# Substitutions in a minibinder against a bacterial nucleotidyltransferase

Target nucleotidyltransferase: MLSATEAAALREFVTHVREALGSDLRAARLFGSRARGEGHEYSDLDVALIVSPRGRARRYAVYDLAFDVGLAHGVEISPLVIEEERLDHLRRRERLIAHAIDVDGIPLT

Starting minibinder: DQEEKDEEKLYRFRKEYRPERRKLRAILKDLKEEREEDGVDNTAEIADIIAALKNLQYRWGDYREKLLQ

A model of the two together, with the target as the first chain:
């Protein structure tokens, strides 16, 4: 389970990404070990940011936001910026990352 | 099979990336404690460590995306 601090950090991060990307942010989902109920309090918070091509062009701004929010809260936010079409391709190929995002993942938007 | 090779590459990258991140975070923690406890003016050193951490995050983000092709 996420701590109150971790949950607050994720809410703040997604809020900032939404402000920066607008409609180019299509969805955000926590994935990885913390989404599966594994990992520990200081494990990375893997966040998939599903975006348009324009949103991907802004990925370094997303990385900066993840770092700044993570530092302010004392947590590690590890963003994966992925175009929606690319994720659709991975879904059709039944890739493990698509399962981790879609099935194990927890919506943040 | 290619997915297994990509996961191995990600694992190897994490084995290099996470120790370096841990080292830099430890340095950052020490610098912040020195400023708070001893009044040391190390603003420039803190900024340098933050820039290094952000560079590592950019490299990790780009590498992970590359392997998801």
């Amino acid at each position: 389970m996420l701590s109150a601090t971790e949950a607050a950090a994720l809410r703040e991060f997604v809020t900032h990404v939404r402000e920066a990307l607008g409609s180019d942010l299509r969805a955000a989902r926590l994935f990885g070990s913390r989404a599966r109920g594994e990992g520990h309090e200081y494990s990375d918070l893997d966040v998939a940011l599903i975006v348009s091509p324009r949103g991907r062009a802004r990925r370094y701004a997303v990385y900066d936001l993840a770092f700044d929010v993570g530092l302010a809260h004392g947590v590690e936010i590890s963003p994966l910026v992925i175009e929606e079409e690319r994720l659709d391709h991975l879904r059709r190929r039944e890739r493990l990352i698509a399962h981790a995002i879609d099935v194990d993942g927890i919506p943040l938007t | 099979d290619q997915e297994e090779k990509d996961e191995e590459k990600l694992y190897r990258f994490r084995k290099e990336y996470r120790p370096e991140r841990r080292k830099l975070r430890a340095i950052l923690k020490d610098l912040k404690e020195e400023r708070e406890e001893d009044g040391v003016d190390n603003t420039a050193e803190i900024a340098d460590i933050i820039a290094a951490l952000k560079n590592l995050q950019y490299r990790w983000g780009d590498y992970r995306e590359k392997l998801l092709q």

All structures and outcomes described here were predicted by computation, not measured.

## E3->R + R25->L + K54->E + G61->F

In the binder's first helix, E3 touched target R95 and L96, and R25 formed a salt bridge with target E76. In its second, K54 lay against target F67 and paired with D68, while G61 grazed target Y63.

The mutant showed a large predicted loss. F61 reached target Y63, S78 and P79, but R3 kept only L96, and L25 gave up the salt bridge. E54 placed a negative charge beside target D64, a plausible source of repulsion.

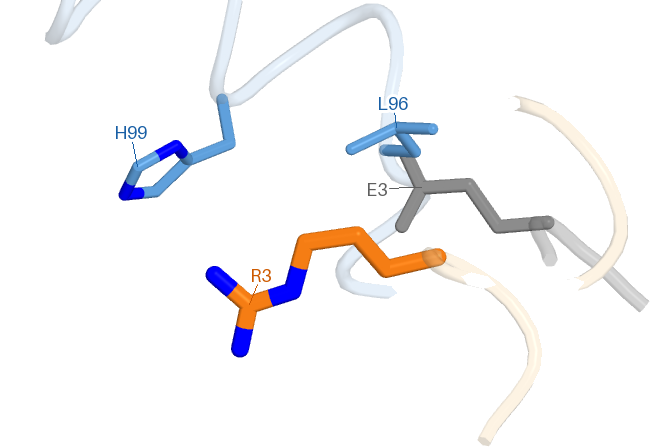
E3->R near target L96 and H99, with the old binder overlaid on the new pose; the old side chain is gray, the new one orange and target residues blue. Dashes in these pictures mark polar contacts in a single prediction; the description keeps to bonds found in a majority of the models.

## K54->R + G61->N

Binder K54 contacted target F67 and D68, and G61 offered no side chain to target Y63.

Predicted affinity was essentially unchanged, and the starting sequence remained the working design. R54 bridged target D64 as well as D68, and N61 rested on target Y63 and P79. These added contacts brought no evident net benefit.

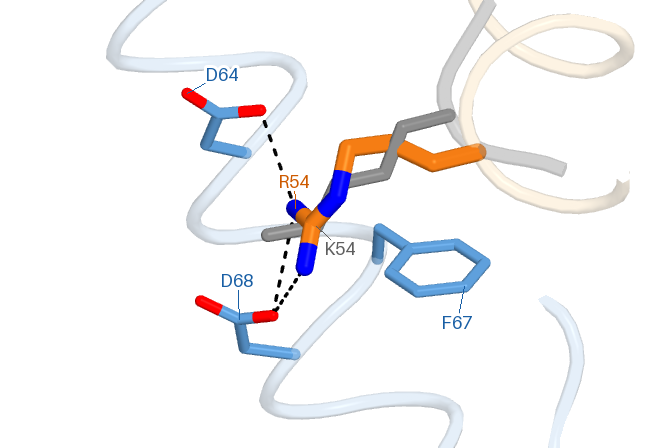
K54->R with target D64, F67 and D68.

## L28->M + K54->Y

Binder L28 sat against target L71, while K54 supplied a positive charge to target D68.

Predicted affinity decreased sharply. No reliable binding arrangement emerged, so new contacts could not be assigned. Tyrosine cannot form lysine's salt bridge, which may have contributed.

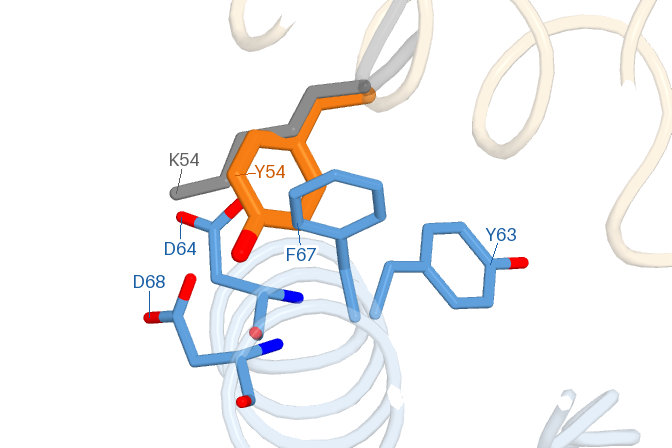
K54->Y overlaid on the earlier design's pose, with target Y63, D64, F67 and D68.

## Y58->I + R64->A

Binder Y58 lay across target Y60, Y63 and D64, hydrogen bonding to the last. Binder R64 paired with target D46, hydrogen bonded to S78 and leaned on L80.

The result was a predicted loss. I58 retained only target Y60, and A64 scarcely reached L80. Binder R14 took over the pairing with D46, apparently without making up for the two smaller side chains.

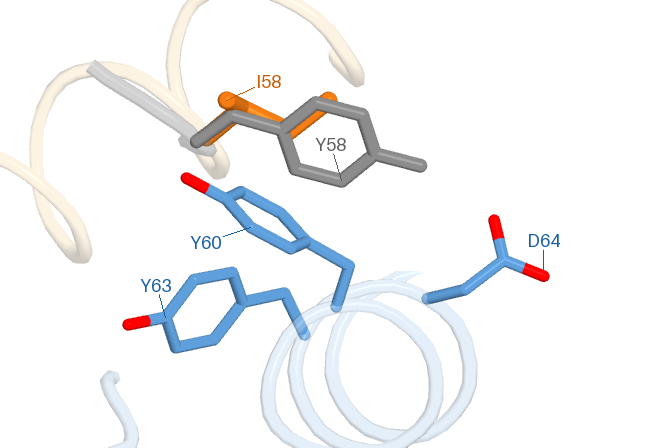
Y58->I with target Y60, Y63 and D64.

## K54->R + R64->A + K66->S + Q69->L

Binder K54 met target F67 and D68, and R64 met the strand residues D46, S78 and L80. Binder K66 had no lasting partner, and the terminal Q69 made a backbone hydrogen bond to target R86.

Predicted affinity decreased. R54 added target D64, but S66 stayed unengaged, and A64 and L69 only brushed the target. Binder W60 also lost its hydrogen bond to target S78, suggesting a looser hold on the strands.

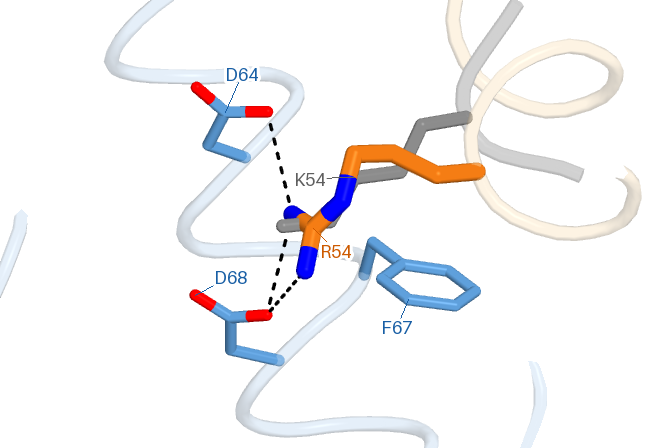
K54->R beside target D64, F67 and D68.

## Y58->F + R64->A

The hydroxyl of binder Y58 could bond to target D64, and binder R64 tied together target D46 and S78.

A large predicted loss followed. F58 preserved the ring's packing without the hydrogen bond, whereas A64 gave up nearly all of arginine's contacts, making it the likelier cause. The contacts did not explain why this mutant fared worse than the one with I58.

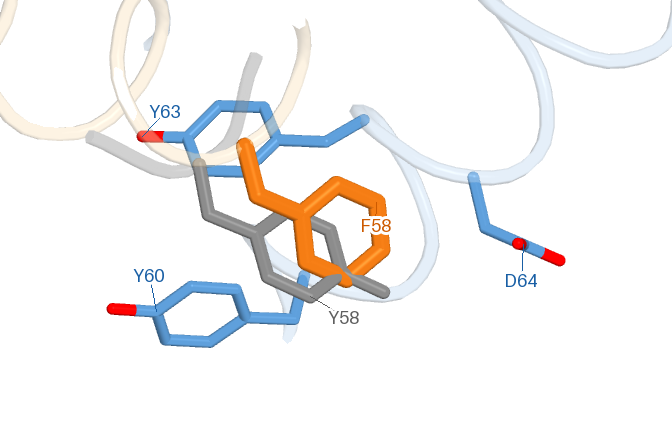
Y58->F with target Y60, Y63 and D64.

## R25->H + D62->Y

Binder R25 paired with target E76. Binder D62 paired with target R59 and both touched and hydrogen bonded to Y60.

This combination gave a steep decrease in predicted affinity, and the binder could not be placed with confidence. Each substitution removed a charge complementary to the target, but their effects could not be separated.

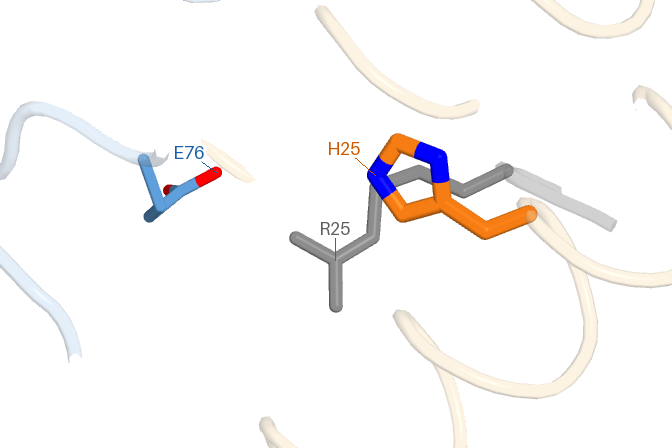
R25->H with target E76.

## Y58->N + D62->M

Binder Y58 and D62, a helical turn apart, together covered target R59, Y60, Y63 and D64.

The predicted loss was large. N58 hardly reached target Y63 and D64, and M62 touched Y60 without aspartate's polar bonds. Uncovering the target's tyrosines probably cost packing that a short amide could not replace.

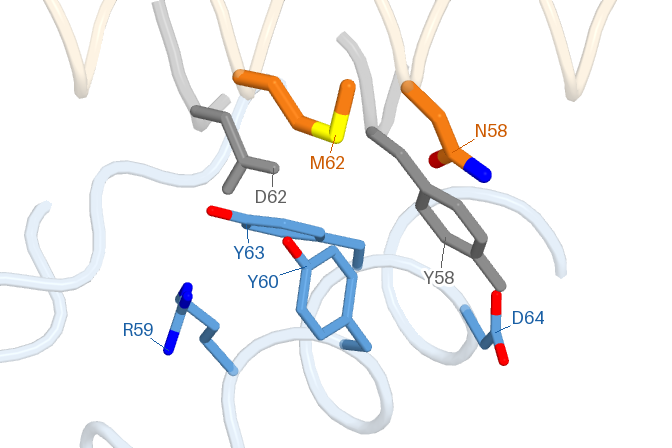
Y58->N + D62->M with target R59, Y60, Y63 and D64.

## T43->L + K54->R

Binder T43, in the second helix, made no consistent contact, while K54 engaged target F67 and D68.

Predicted affinity fell. R54 again bridged target D64 and D68, and L43 remained away from the target. The contacts offered no explanation for the decrease.

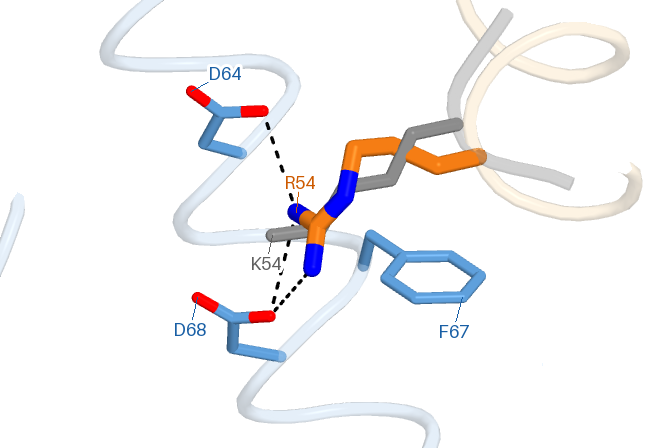
K54->R against target D64, F67 and D68.

## K32->Y + Q57->Y + Y58->M + R64->Y

Binder K32 grazed target L71, and Q57 sat loosely near target F67 and its neighbors. Binder Y58 bonded to target D64, and binder R64 to target D46 and S78.

The mutant registered a predicted loss. Y32 added little, Y57 touched target A66 and F67 and bonded to E76, and M58 kept target Y60 and Y63. Y64 settled against target F31 and L80, but the extra packing seemingly could not replace arginine's polar interactions.

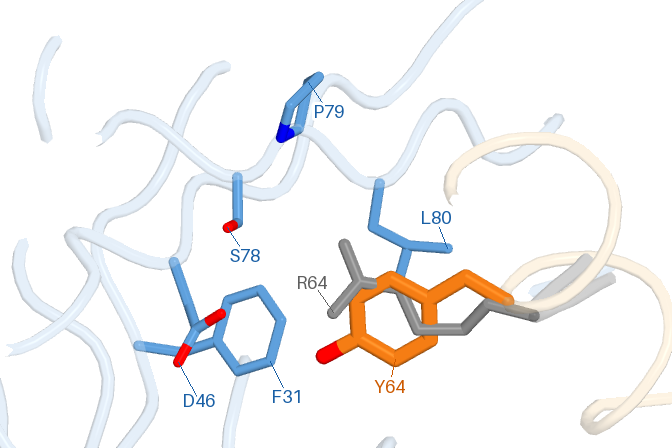
R64->Y with target F31, D46, S78, P79 and L80.

## E3->P + R21->E

Binder E3 touched target R95 and hydrogen bonded to the backbone of L96. Binder R21 formed salt bridges with target D44 and E76.

A decrease in predicted affinity resulted. P3 kept only packing on L96, and E21 brought like charge close to E76. Binder R14 and R18 found new acidic partners, but the charge reversal plausibly remained unfavorable.

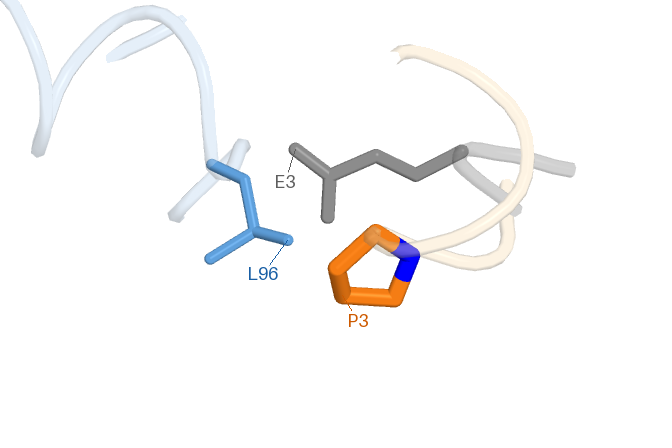
E3->P near target L96, with the old binder overlaid on the new pose.

## W60->H + R64->N

Binder W60 and R64 both hydrogen bonded to target S78, and the arginine also reached D46 and L80.

The outcome was a predicted loss. H60 and N64 made only glancing contact. Both can form hydrogen bonds, but they were probably too short to do so here.

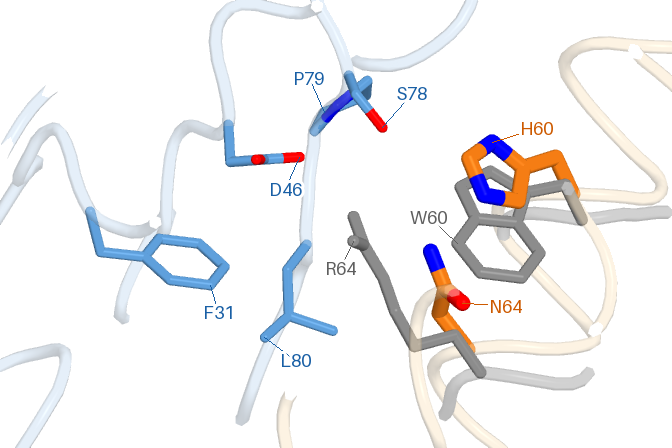
W60->H + R64->N with target F31, D46, S78, P79 and L80.

## G61->N + Q69->L

Binder G61 barely met target Y63, and Q69 held target R86 through its backbone.

This mutant gave a predicted gain and became the working design. N61 rested on target Y63, while L69 kept the backbone bond and packed against target L80 and I82. Covering those nonpolar strand residues was a likely benefit, although neither substitution was tested alone. L69 had not made these contacts in the earlier mutant lacking binder R64.

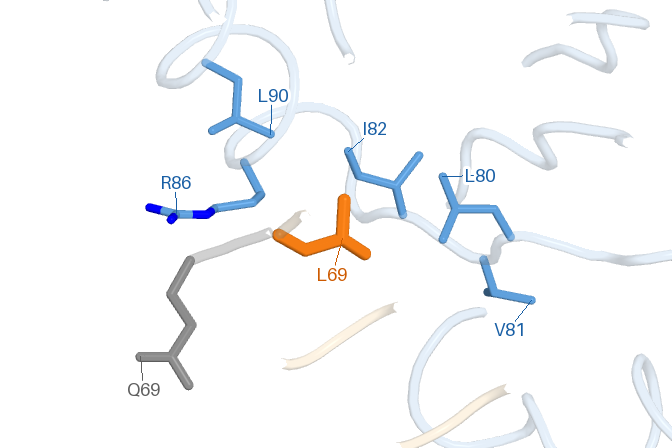
Q69->L with target L80, V81, I82, R86 and L90, with the old binder overlaid on the new pose.

## R18->H + K32->R + K54->R + R64->A

In the new working design, binder R18 paired with target D44, K32 skimmed target L71, and K54 paired with target D68. Binder R64 contacted target D46, S78, P79 and L80.

Predicted affinity dropped steeply. H18 hydrogen bonded to D44, R32 stayed marginal, and R54 added target D64. A64 lost contact altogether and binder W60 released S78, again pointing to a need for the arginine.

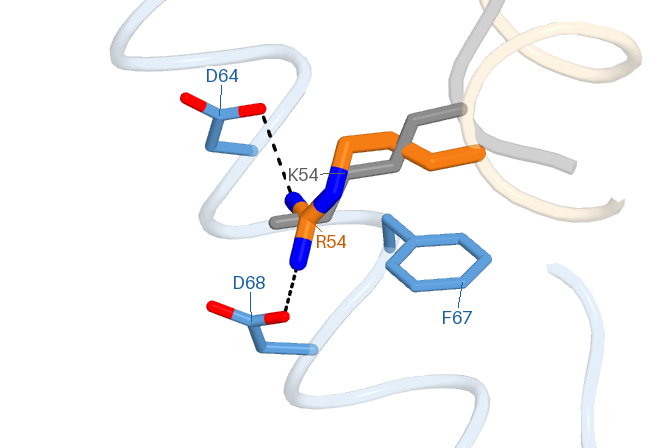
K54->R near target D64, F67 and D68.

## R18->W + K54->Q + Q57->K + E65->I

Binder R18, K54 and E65 paired with target D44, D68 and R56, respectively. Binder Q57 lay on target F67 and bonded to the backbone of Y63.

There was a large predicted loss, with no dependable model of the complex. Removing complementary charges from both helices at once may have been responsible.

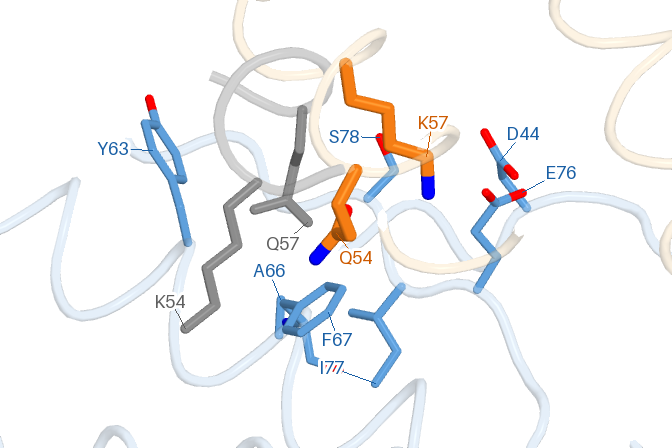
Q57->K + K54->Q with target D44, Y63, A66, F67, E76, I77 and S78.

## E3->F + K54->S + L67->M + L68->W

Binder E3 held target R95 and L96, and K54 held target F67 and D68. Near the binder's C-terminus, L67 grazed target R95 and L68 touched target I97.

Predicted affinity decreased greatly. W68 spread across target F31, L80 and I97, and M67 changed little. However, F3 disengaged and S54 kept only F67, so the lost polar interactions may have outweighed the added packing.

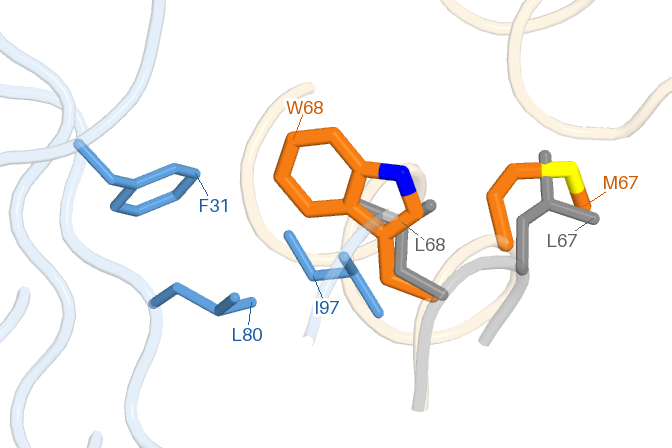
L67->M + L68->W with target F31, L80 and I97.

## Y58->F + R64->I

Binder Y58 covered target Y60 and Y63 and bonded to D64, while binder R64 spanned target D46 and S78 through L80.

The mutant suffered a large predicted loss. F58 maintained the aromatic packing, but I64 barely reached L80, and binder W60 lost S78. A branched hydrocarbon appeared no more able than alanine to stand in for arginine.

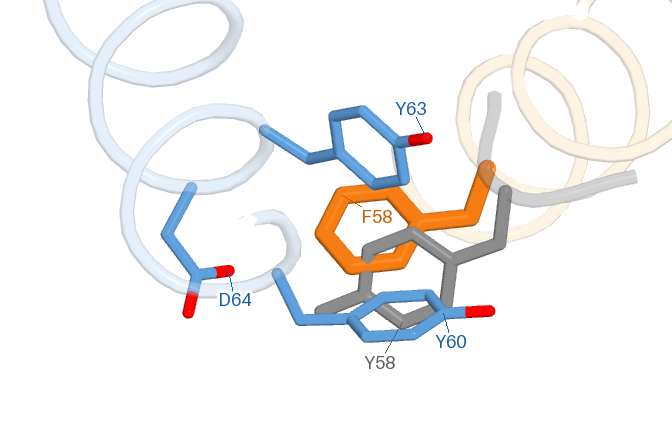
Y58->F beside target Y60, Y63 and D64.

## R18->E + R25->M + K54->R + Y58->F

Binder R18, R25 and K54 formed salt bridges with target D44, E76 and D68, respectively. Binder Y58 hydrogen bonded to target D64.

Predicted affinity increased, and this mutant became the working design. E18 made no stable contact, but binder R14 now paired with target E76 as well as D44. M25 and binder I50 packed against target L71. R54 bridged target D64 and D68, and F58 lay on Y63 and D64.

The likely advantage was better nonpolar coverage with the acids still partnered, though no single substitution could be credited. The earlier losses with F58 had all also removed binder R64.

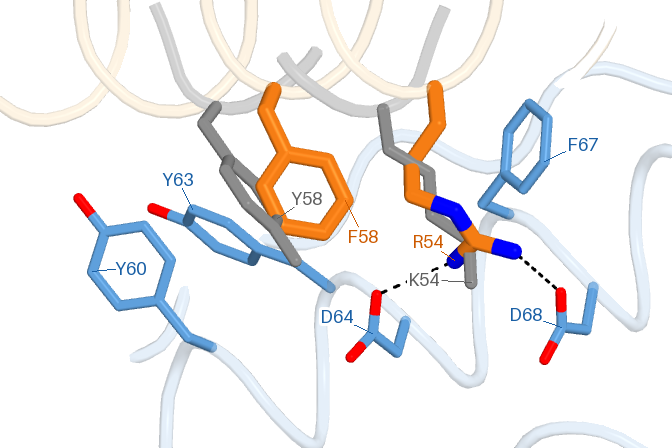
Y58->F + K54->R with target Y60, Y63, D64, F67 and D68.

## R14->K + Y17->Q + R22->S + N61->D

Binder R14 bridged target D44 and E76, and Y17 touched and hydrogen bonded to E76. Binder R22 rested on target Y42, and N61 on target Y63 and P79.

These substitutions produced a predicted loss. D61 kept asparagine's contacts, but K14 paired only with E76, and Q17 and S22 disengaged. The first helix's reduced contact was the probable cause.

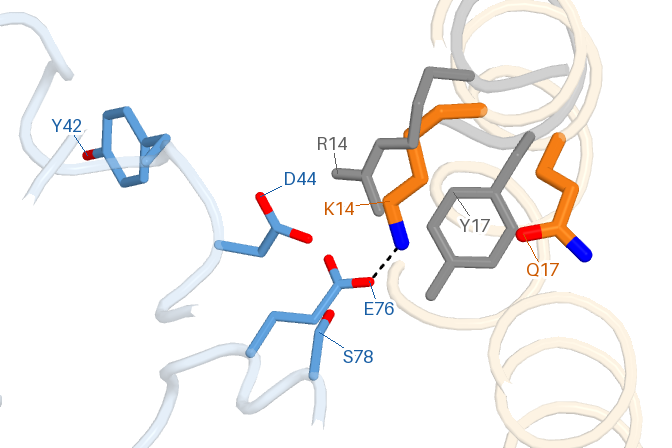
R14->K + Y17->Q with target Y42, D44, E76 and S78.

## The final design and what the predictions favored

The best design carried R18->E + R25->M + K54->R + Y58->F + G61->N + Q69->L. It showed a large predicted gain over the start, with a confidently modelled interface.

Final minibinder: DQEEKDEEKLYRFRKEYEPERRKLMAILKDLKEEREEDGVDNTAEIADIIAALRNLQFRWNDYREKLLL

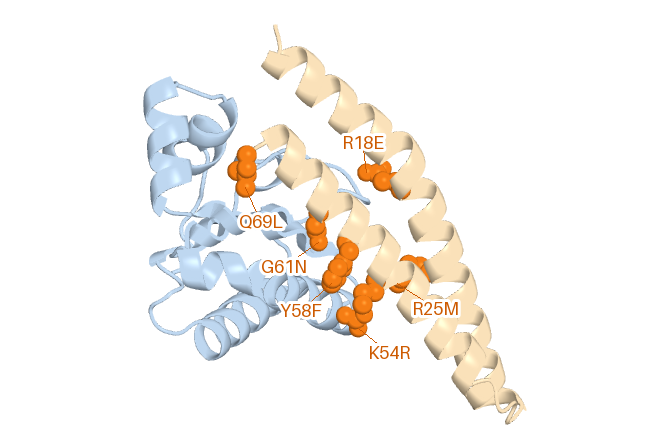
The whole final complex, with the target pale blue, the binder pale orange and side chains that differ from the start as orange spheres.

Along the target's helix, the predictions favored nonpolar packing flanked by complementary charges. Binder M25, I50, L53 and Q57 covered target F67 and L71, and an aromatic ring at 58 joined N61 on target Y63. Binder position 54 suited a positive side chain facing target D64 and D68, although arginine had no demonstrated advantage over lysine. Acidic binder D62 and E65 served target R56, R59 and Y60.

On the target's strands and loops, the predictions favored long polar side chains. Every mutant that replaced binder R64, the partner of target D46, showed a predicted loss, though always alongside other substitutions. Binder R14, Y17, R21 and W60 engaged target D44, E76 and S78, while the arginines at 18 and 25 could be given up in a suitable combination. At the binder's ends, E3 held target R95 and L96, and leucines at 68 and 69 covered target I97, L80 and I82.

The predictions disfavored replacing binder R64, putting acids at binder positions 21 or 54, shrinking the ring at 58, and trading several polar interactions for bulk alone.